Client: The target is a PPC domain-containing protein from Clostridia, possibly just one domain of it. Its sequence is: MLKEYEVKNVYMGRLPYGADLIEELTEIVKEKKIKAGKVTVIGAVKQGVISFYDQEEQEYYDEIFDEKLEIANCTGNISLKDAKPMIHAHISFGNEKGEMFGGHLSSGTIIFAGEYIIEEFAGEPFKRGLDKVTGLTLWE

The starting binder is a nanobody: QVQLQESGGGLVQPGGSLRLSCAASGDILRFYLDGWYRQSPGKQRELVATILRSGKALHVYSVKGRFTISRENAKNAWYLQMNSLKPEDTGVYYCHARAVGEPESWGQGTQVTVSS

Co-folded model of the target and the binder:
Amino acid sequence: MLKEYEVKNVYMGRLPYGADLIEELTEIVKEKKIKAGKVTVIGAVKQGVISFYDQEEQEYYDEIFDEKLEIANCTGNISLKDAKPMIHAHISFGNEKGEMFGGHLSSGTIIFAGEYIIEEFAGEPFKRGLDKVTGLTLWE
Amino acid sequence: QVQLQESGGGLVQPGGSLRLSCAASGDILRFYLDGWYRQSPGKQRELVATILRSGKALHVYSVKGRFTISRENAKNAWYLQMNSLKPEDTGVYYCHARAVGEPESWGQGTQVTVSS
Repeated sequence: MLKEYEVKNVYMGRLPYGADLIEELTEIVKEKKIKAGKVTVIGAVKQGVISFYDQEEQEYYDEIFDEKLEIANCTGNISLKDAKPMIHAHISFGNEKGEMFGGHLSSGTIIFAGEYIIEEFAGEPFKRGLDKVTGLTLWE
Repeated sequence: QVQLQESGGGLVQPGGSLRLSCAASGDILRFYLDGWYRQSPGKQRELVATILRSGKALHVYSVKGRFTISRENAKNAWYLQMNSLKPEDTGVYYCHARAVGEPESWGQGTQVTVSS
């Protein structure tokens, strides 16, 4: 399924020091009433948390990295789940030695300095539902 | 600056249990996370577990299934229940808190020794 969009508003800003990355982005999206769009973030974190989906067990597990890391890339989309805005994002971190790692962005990633772009799309948003084959919450 | 005080450390045999407590001198709801760190002999201080403002608990891999962090907002306190203790868990345990726009807060540490 493909949906065509036009870009509506574009927002740029800075995340507060000490904010939870995904929670803060979610609050911005809710406040601006964005139902479809794209988010990107760069910056640095005080602590990183990623999730990985085990395709055989159909479960997420979390990894916590208690270290100062660069946000080399964080990209996600905005759609609806249970009629509420939801951000689905992945993040890539870089450490002091330039080693890279990343995964699914979940709560627990704490901003040192973060700069975001949110592109709001005009049109009918995707809606997420449980996919029985994968166990993931996918666009219907 | 909030004062943090640990308690509950001690000497325990392998397989035993301890419960650490961290008491804060102020309202802990202003912290975006609360945590426990440890410093083993000859190693750097490392994270053990953290609890987010939302109540979500995160544990490092080496303690998953054995340690549980929890929080009591009404008492301005958080805890680390440590079960199935191993000699490798020996170290000084520090409680830690982070608030927006403030310096990090650390306790003085409490010794945990796991040995027969």

Which site are we looking at?

Consultant: A patch made of the target's loops around G18, D66 and S107, strand residues including K46, I64 and I110, and E23 on a helix. Numbering is sequential along each chain, with no antibody scheme. All structures and binding effects here come from a prediction model, not from laboratory measurement.

Client: The first trial is Y32T. Tell me whether it affects binding.

Consultant: It seems to: predicted binding improves. The starting nanobody has no reliable placement on the target. With threonine at this CDR1 position, it settles, and T32 hydrogen-bonds to the backbone of target G18 and rests against D20. A short polar side chain probably lets that loop come close. The edit is kept.

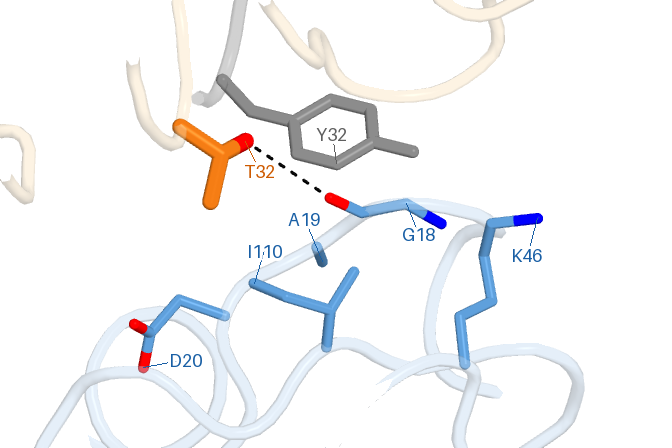
Y32T near target G18, A19, D20, K46 and I110, with the old side chain gray, the new one orange and target residues blue. Dashes in these pictures mark polar contacts in a single prediction; a bond that most other predictions lack is treated as absent in the text.

Client: Quick sanity check on L58Y: gain, loss, or wash?

Consultant: A large predicted loss against the best design so far. L58, in CDR2, lies against target V49, D62 and I64, and with tyrosine the binder has no dependable pose. The ring may be too bulky for this partly hydrophobic strand surface. Leucine stays.

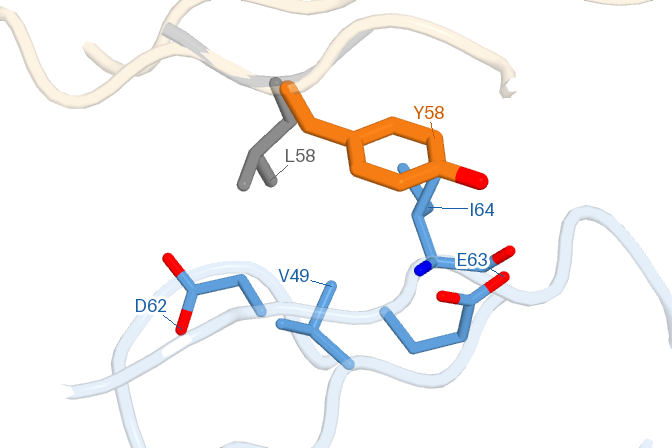
L58Y laid onto the earlier design's pose, beside target V49, D62, E63 and I64.

Client: Is the G55D variant worth synthesizing if my goal is tighter binding?

Consultant: Probably not; predicted binding looks unchanged. Neither residue at this CDR2 position keeps in contact with the target, so the added charge has no evident partner. Binder T32 loses its contact with target D20, at no apparent cost. Glycine stays.

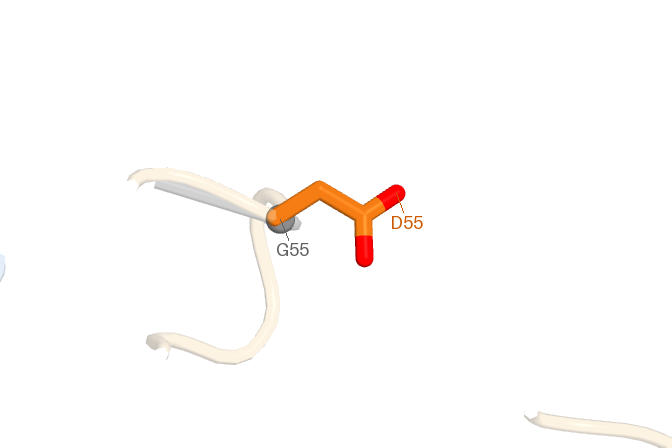
G55D, with no target residue near enough to draw.

Client: Tell me whether V100F affects how the binder binds.

Consultant: It seems to: modelled binding weakens sharply. V100, in CDR3, nestles against target P16 and A19, whereas the phenylalanine variant cannot be placed with confidence. That loop probably offers too little room for a ring, so valine remains.

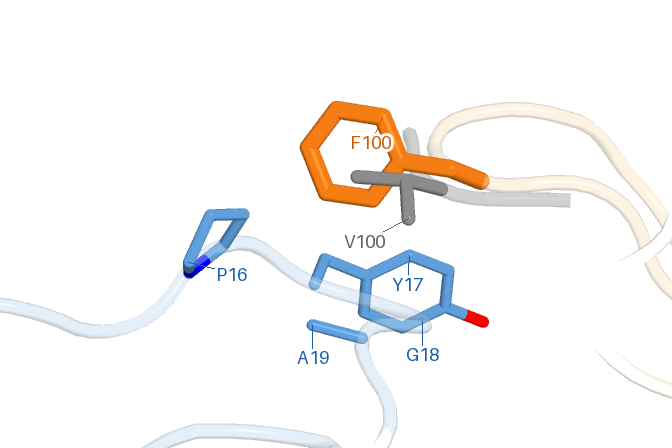
V100F beside target P16, Y17, G18 and A19.

Client: And V100T: gain, loss, or wash?

Consultant: A wash, by prediction. Threonine has nearly the shape of valine and meets the same target residues, P16 and A19, suggesting that size matters more here than being purely hydrophobic. Binder T32 again loses touch with target D20. The edit is not adopted.

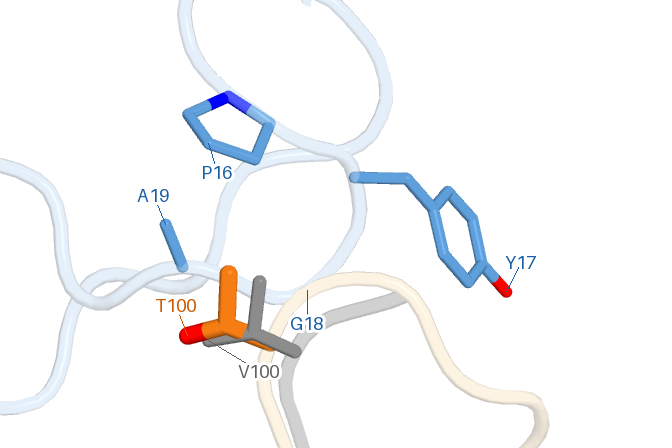
V100T with the target loop from P16 to A19.

Client: Is T32R+R53L worth making for tighter binding?

Consultant: No, it is predicted to bind worse. In the best design so far, binder T32 meets target G18 and D20, while R53 in CDR2 forms a salt bridge with target E23. The variant has no reliable pose. Crowding at 32 or the missing charge at 53 could be responsible, but this trial cannot separate them. Both edits are dropped.

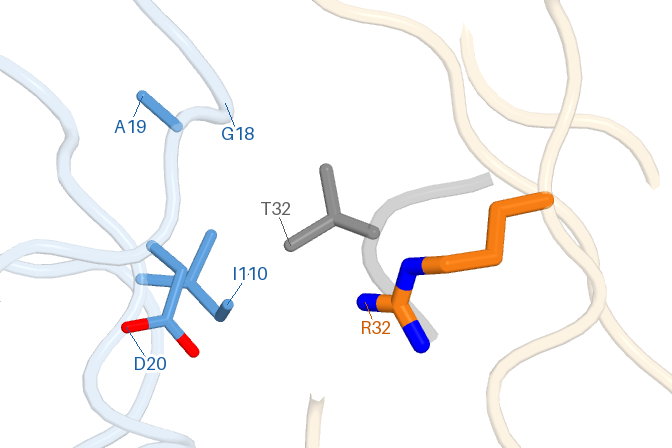
T32R laid onto the earlier design's pose, near target G18, A19, D20 and I110.

Client: Does L58I affect binding?

Consultant: It seems to: predicted binding falls steeply. Leucine's packing against target V49, D62 and I64 gives way to an uncertain placement. Isoleucine is similarly hydrophobic but branches nearer the backbone, so this spot apparently depends on shape. L58 is retained.

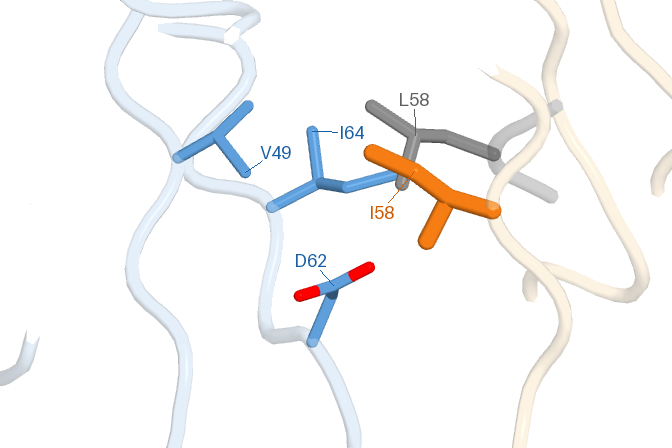
L58I beside target V49, D62 and I64.

Client: Quick check on T50A: gain, loss, or wash?

Consultant: A heavy computed loss. T50, in CDR2, only grazes target I64, yet with alanine the binder finds no convincing pose. So slight a contact doesn't explain the result, though threonine might support the binder's own local structure. It stays.

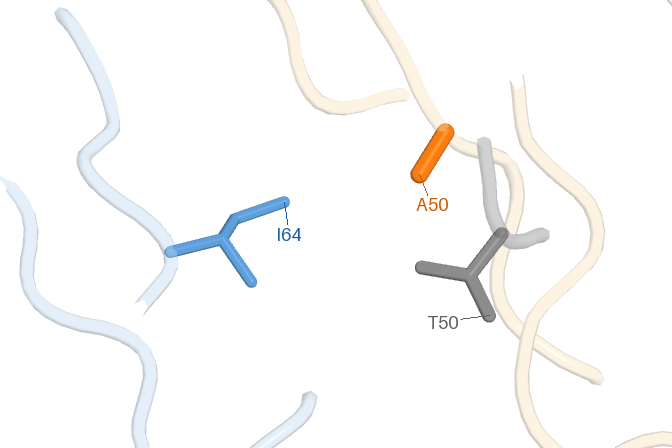
T50A next to target I64.

Client: Would L33T be worth synthesizing?

Consultant: Yes, likely worth it, as predicted binding improves. This CDR1 residue leans on target I110 both before and after. The differences lie elsewhere: binder R98 trades packing against target K46 for a hydrogen bond to Q47 and a salt bridge with D66. Binder K56 also reaches target D62, while binder T32 leaves target D20. The smaller side chain may let the interface reseat. L33T joins Y32T in the best design so far.

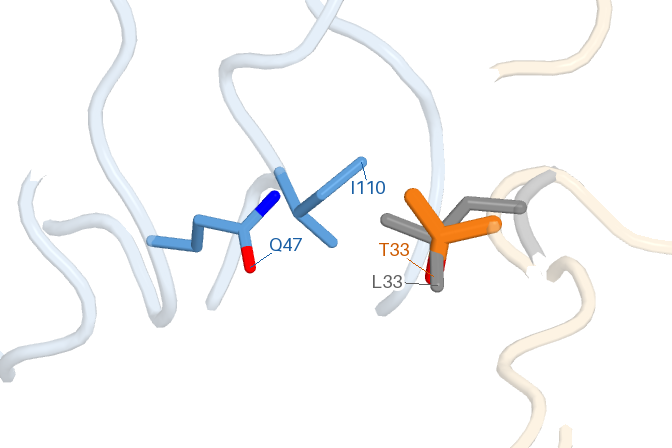
L33T with target Q47 and I110.

Client: Tell me whether E104Q changes binding.

Consultant: It seems to: modelled binding is much weaker. E104, in CDR3, lies against target K46 and forms a salt bridge with it. Glutamine keeps the size but removes the charge, and no trustworthy pose remains. That points to the charge pair being important, and E104 stays.

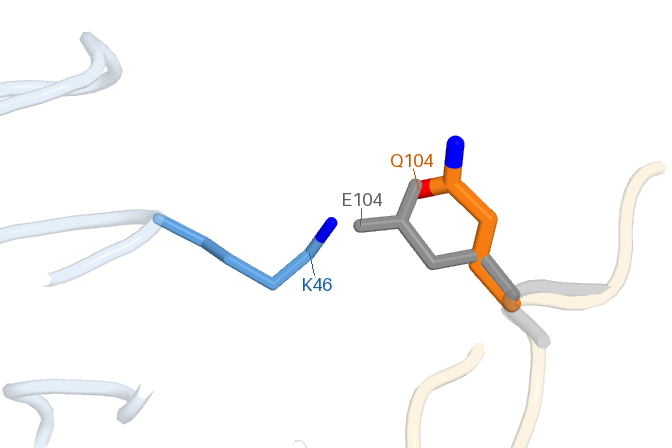
E104Q laid onto the earlier design's pose, beside target K46.

Client: T32Y restores the original residue. Gain, loss, or wash?

Consultant: A predicted loss. This time the tyrosine design does have a pose, with Y32 against target A19 and D20 and hydrogen-bonded to E24. But the bond to the target's G18 backbone is gone, as is binder K56's contact with target D62. Threonine's close backbone bond appears more valuable than tyrosine's longer reach, so T32 is kept.

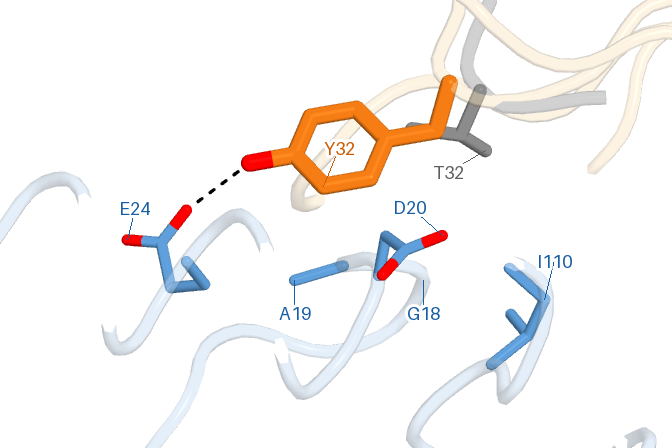
T32Y among target G18, A19, D20, E24 and I110.

Client: Is T50V+R53I worth synthesizing for tighter binding?

Consultant: Probably not; computed binding is about the same. Binder T50 brushes target Q47 and I64, and valine brushes only I64. Binder I53 gives up the salt bridge with target E23 but still lies against it, and also meets D20. Binder K56 loses target D62. The salt bridge therefore looks replaceable, although the two edits could be offsetting each other. Neither is carried forward.

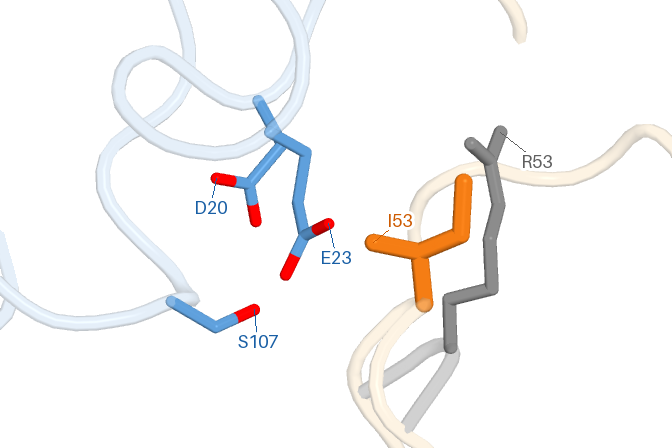
R53I near target D20, E23 and S107.

Client: Tell me whether R53K+L58V affects binding.

Consultant: It seems to: predicted binding weakens greatly. Before, binder R53 pairs with target E23 and binder L58 covers target V49, D62 and I64; afterwards the placement is uncertain. Lysine keeps the charge, and other replacements of L58 fare badly, so valine is the likelier cause, though the trial doesn't isolate it. Both are discarded.

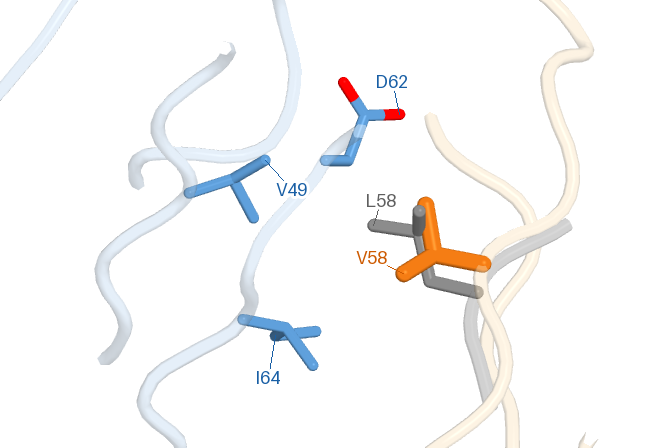
L58V beside target V49, D62 and I64.

Client: Quick sanity check on D34S: gain, loss, or wash?

Consultant: A predicted gain. Neither residue at this CDR1 position touches the target consistently, and binder K56 loses its packing against target D62, so the contacts don't account for it. Removing a negative charge near a rather acidic site might help, but that is conjecture. D34S enters the best design so far.

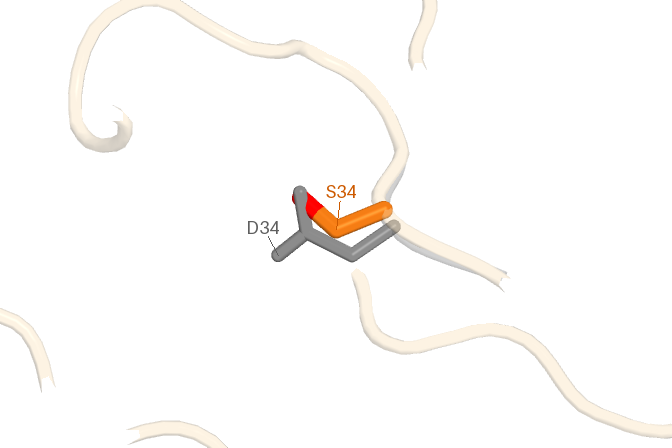
D34S, with no target residue within drawing range.

Client: Is the V100H variant worth making?

Consultant: No, it is expected to bind far worse. Histidine still meets target P16 and A19, as valine does, so the contacts alone give no reason. Together with phenylalanine, it suggests that rings fit poorly against this loop. Valine stays.

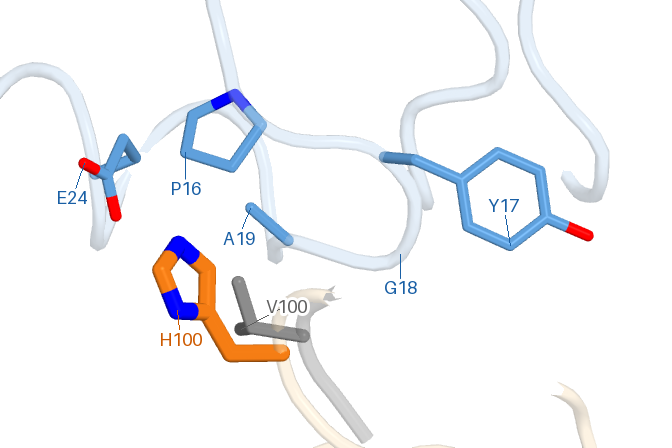
V100H near target P16, Y17, G18, A19 and E24.

Client: Does V100T affect binding now that the binder carries T33 and S34?

Consultant: It doesn't appear to, in the prediction. Threonine again preserves valine's contacts with target P16 and A19. Tolerance in both backgrounds supports a preference for a small branched side chain, but with nothing gained, V100 remains.

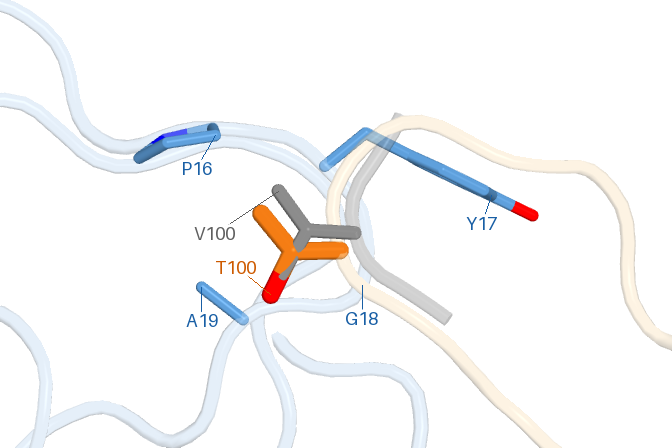
V100T alongside target P16, Y17, G18 and A19.

Client: What about A57L+R98L: gain, loss, or wash?

Consultant: A computed gain, and both edits are kept. Position 57, in CDR2, has no lasting target contact either way. In CDR3, R98 gives up its hydrogen bond to target Q47, salt bridge with D66 and packing against I110, while L98 settles against target G18 and K46.

The surroundings shift too. Binder Y37 loses its hydrogen bond and packing with target D66, and binder L47 leaves target I64 and makes a backbone hydrogen bond to D66. Binder T32 regains target D20, and binder K56 hydrogen-bonds to target S107. Leucine at 98 may suit the hydrocarbon stretch of target K46 and allow a closer fit, but neither edit can be credited alone.

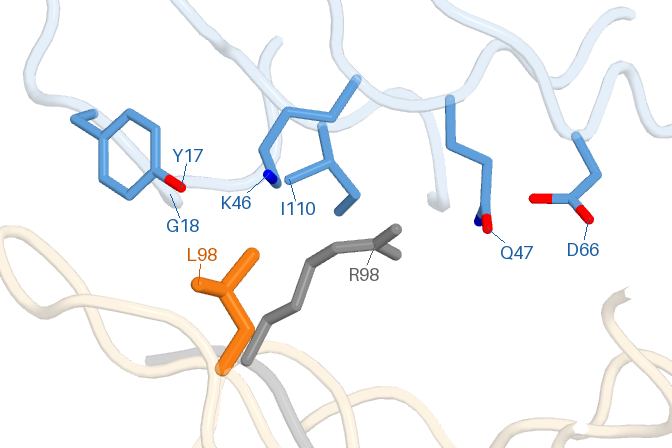
R98L among target Y17, G18, K46, Q47, D66 and I110.

Client: Which design is best overall?

Consultant: The one carrying Y32T+L33T+D34S+A57L+R98L. It is predicted to bind far better than the start, and its modelled interface is confident. Its sequence is: QVQLQESGGGLVQPGGSLRLSCAASGDILRFTTSGWYRQSPGKQRELVATILRSGKLLHVYSVKGRFTISRENAKNAWYLQMNSLKPEDTGVYYCHALAVGEPESWGQGTQVTVSS

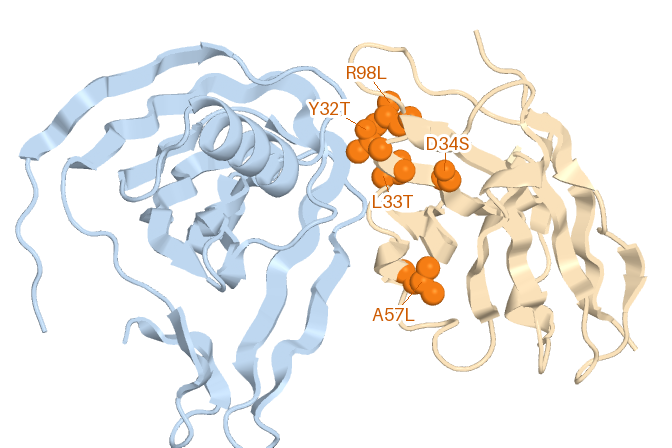
The whole final complex, with the target pale blue, the binder pale orange and side chains that differ from the start as orange spheres.

Client: So what does this target want from a binder?

Consultant: The predictions favor compact side chains facing the target loop from P16 to D20. That means threonine at binder position 32 to bond with the backbone of target G18, and valine or threonine at 100 against target P16 and A19. Alongside, binder G101 pairs backbone to backbone with target Y17. Small polar residues also suit the next CDR1 positions: threonine at 33 on target I110, and serine at 34 for less clear reasons.

On the target's strands, they favor leucine at binder position 58 against I64, and glutamate at 104 paired with K46. Leucine at 98 is favored together with leucine at 57. Completing the interface, binder L52 rests on target S107 and G108, framework L47 bonds to target D66, and binder K56 and R53 form salt bridges with target D62 and E23, respectively, though R53 may be replaceable.

The predictions argue against rings at binder positions 32 and 100, neutralizing E104, trimming T50 to alanine, and replacing L58, even with something as similar as isoleucine.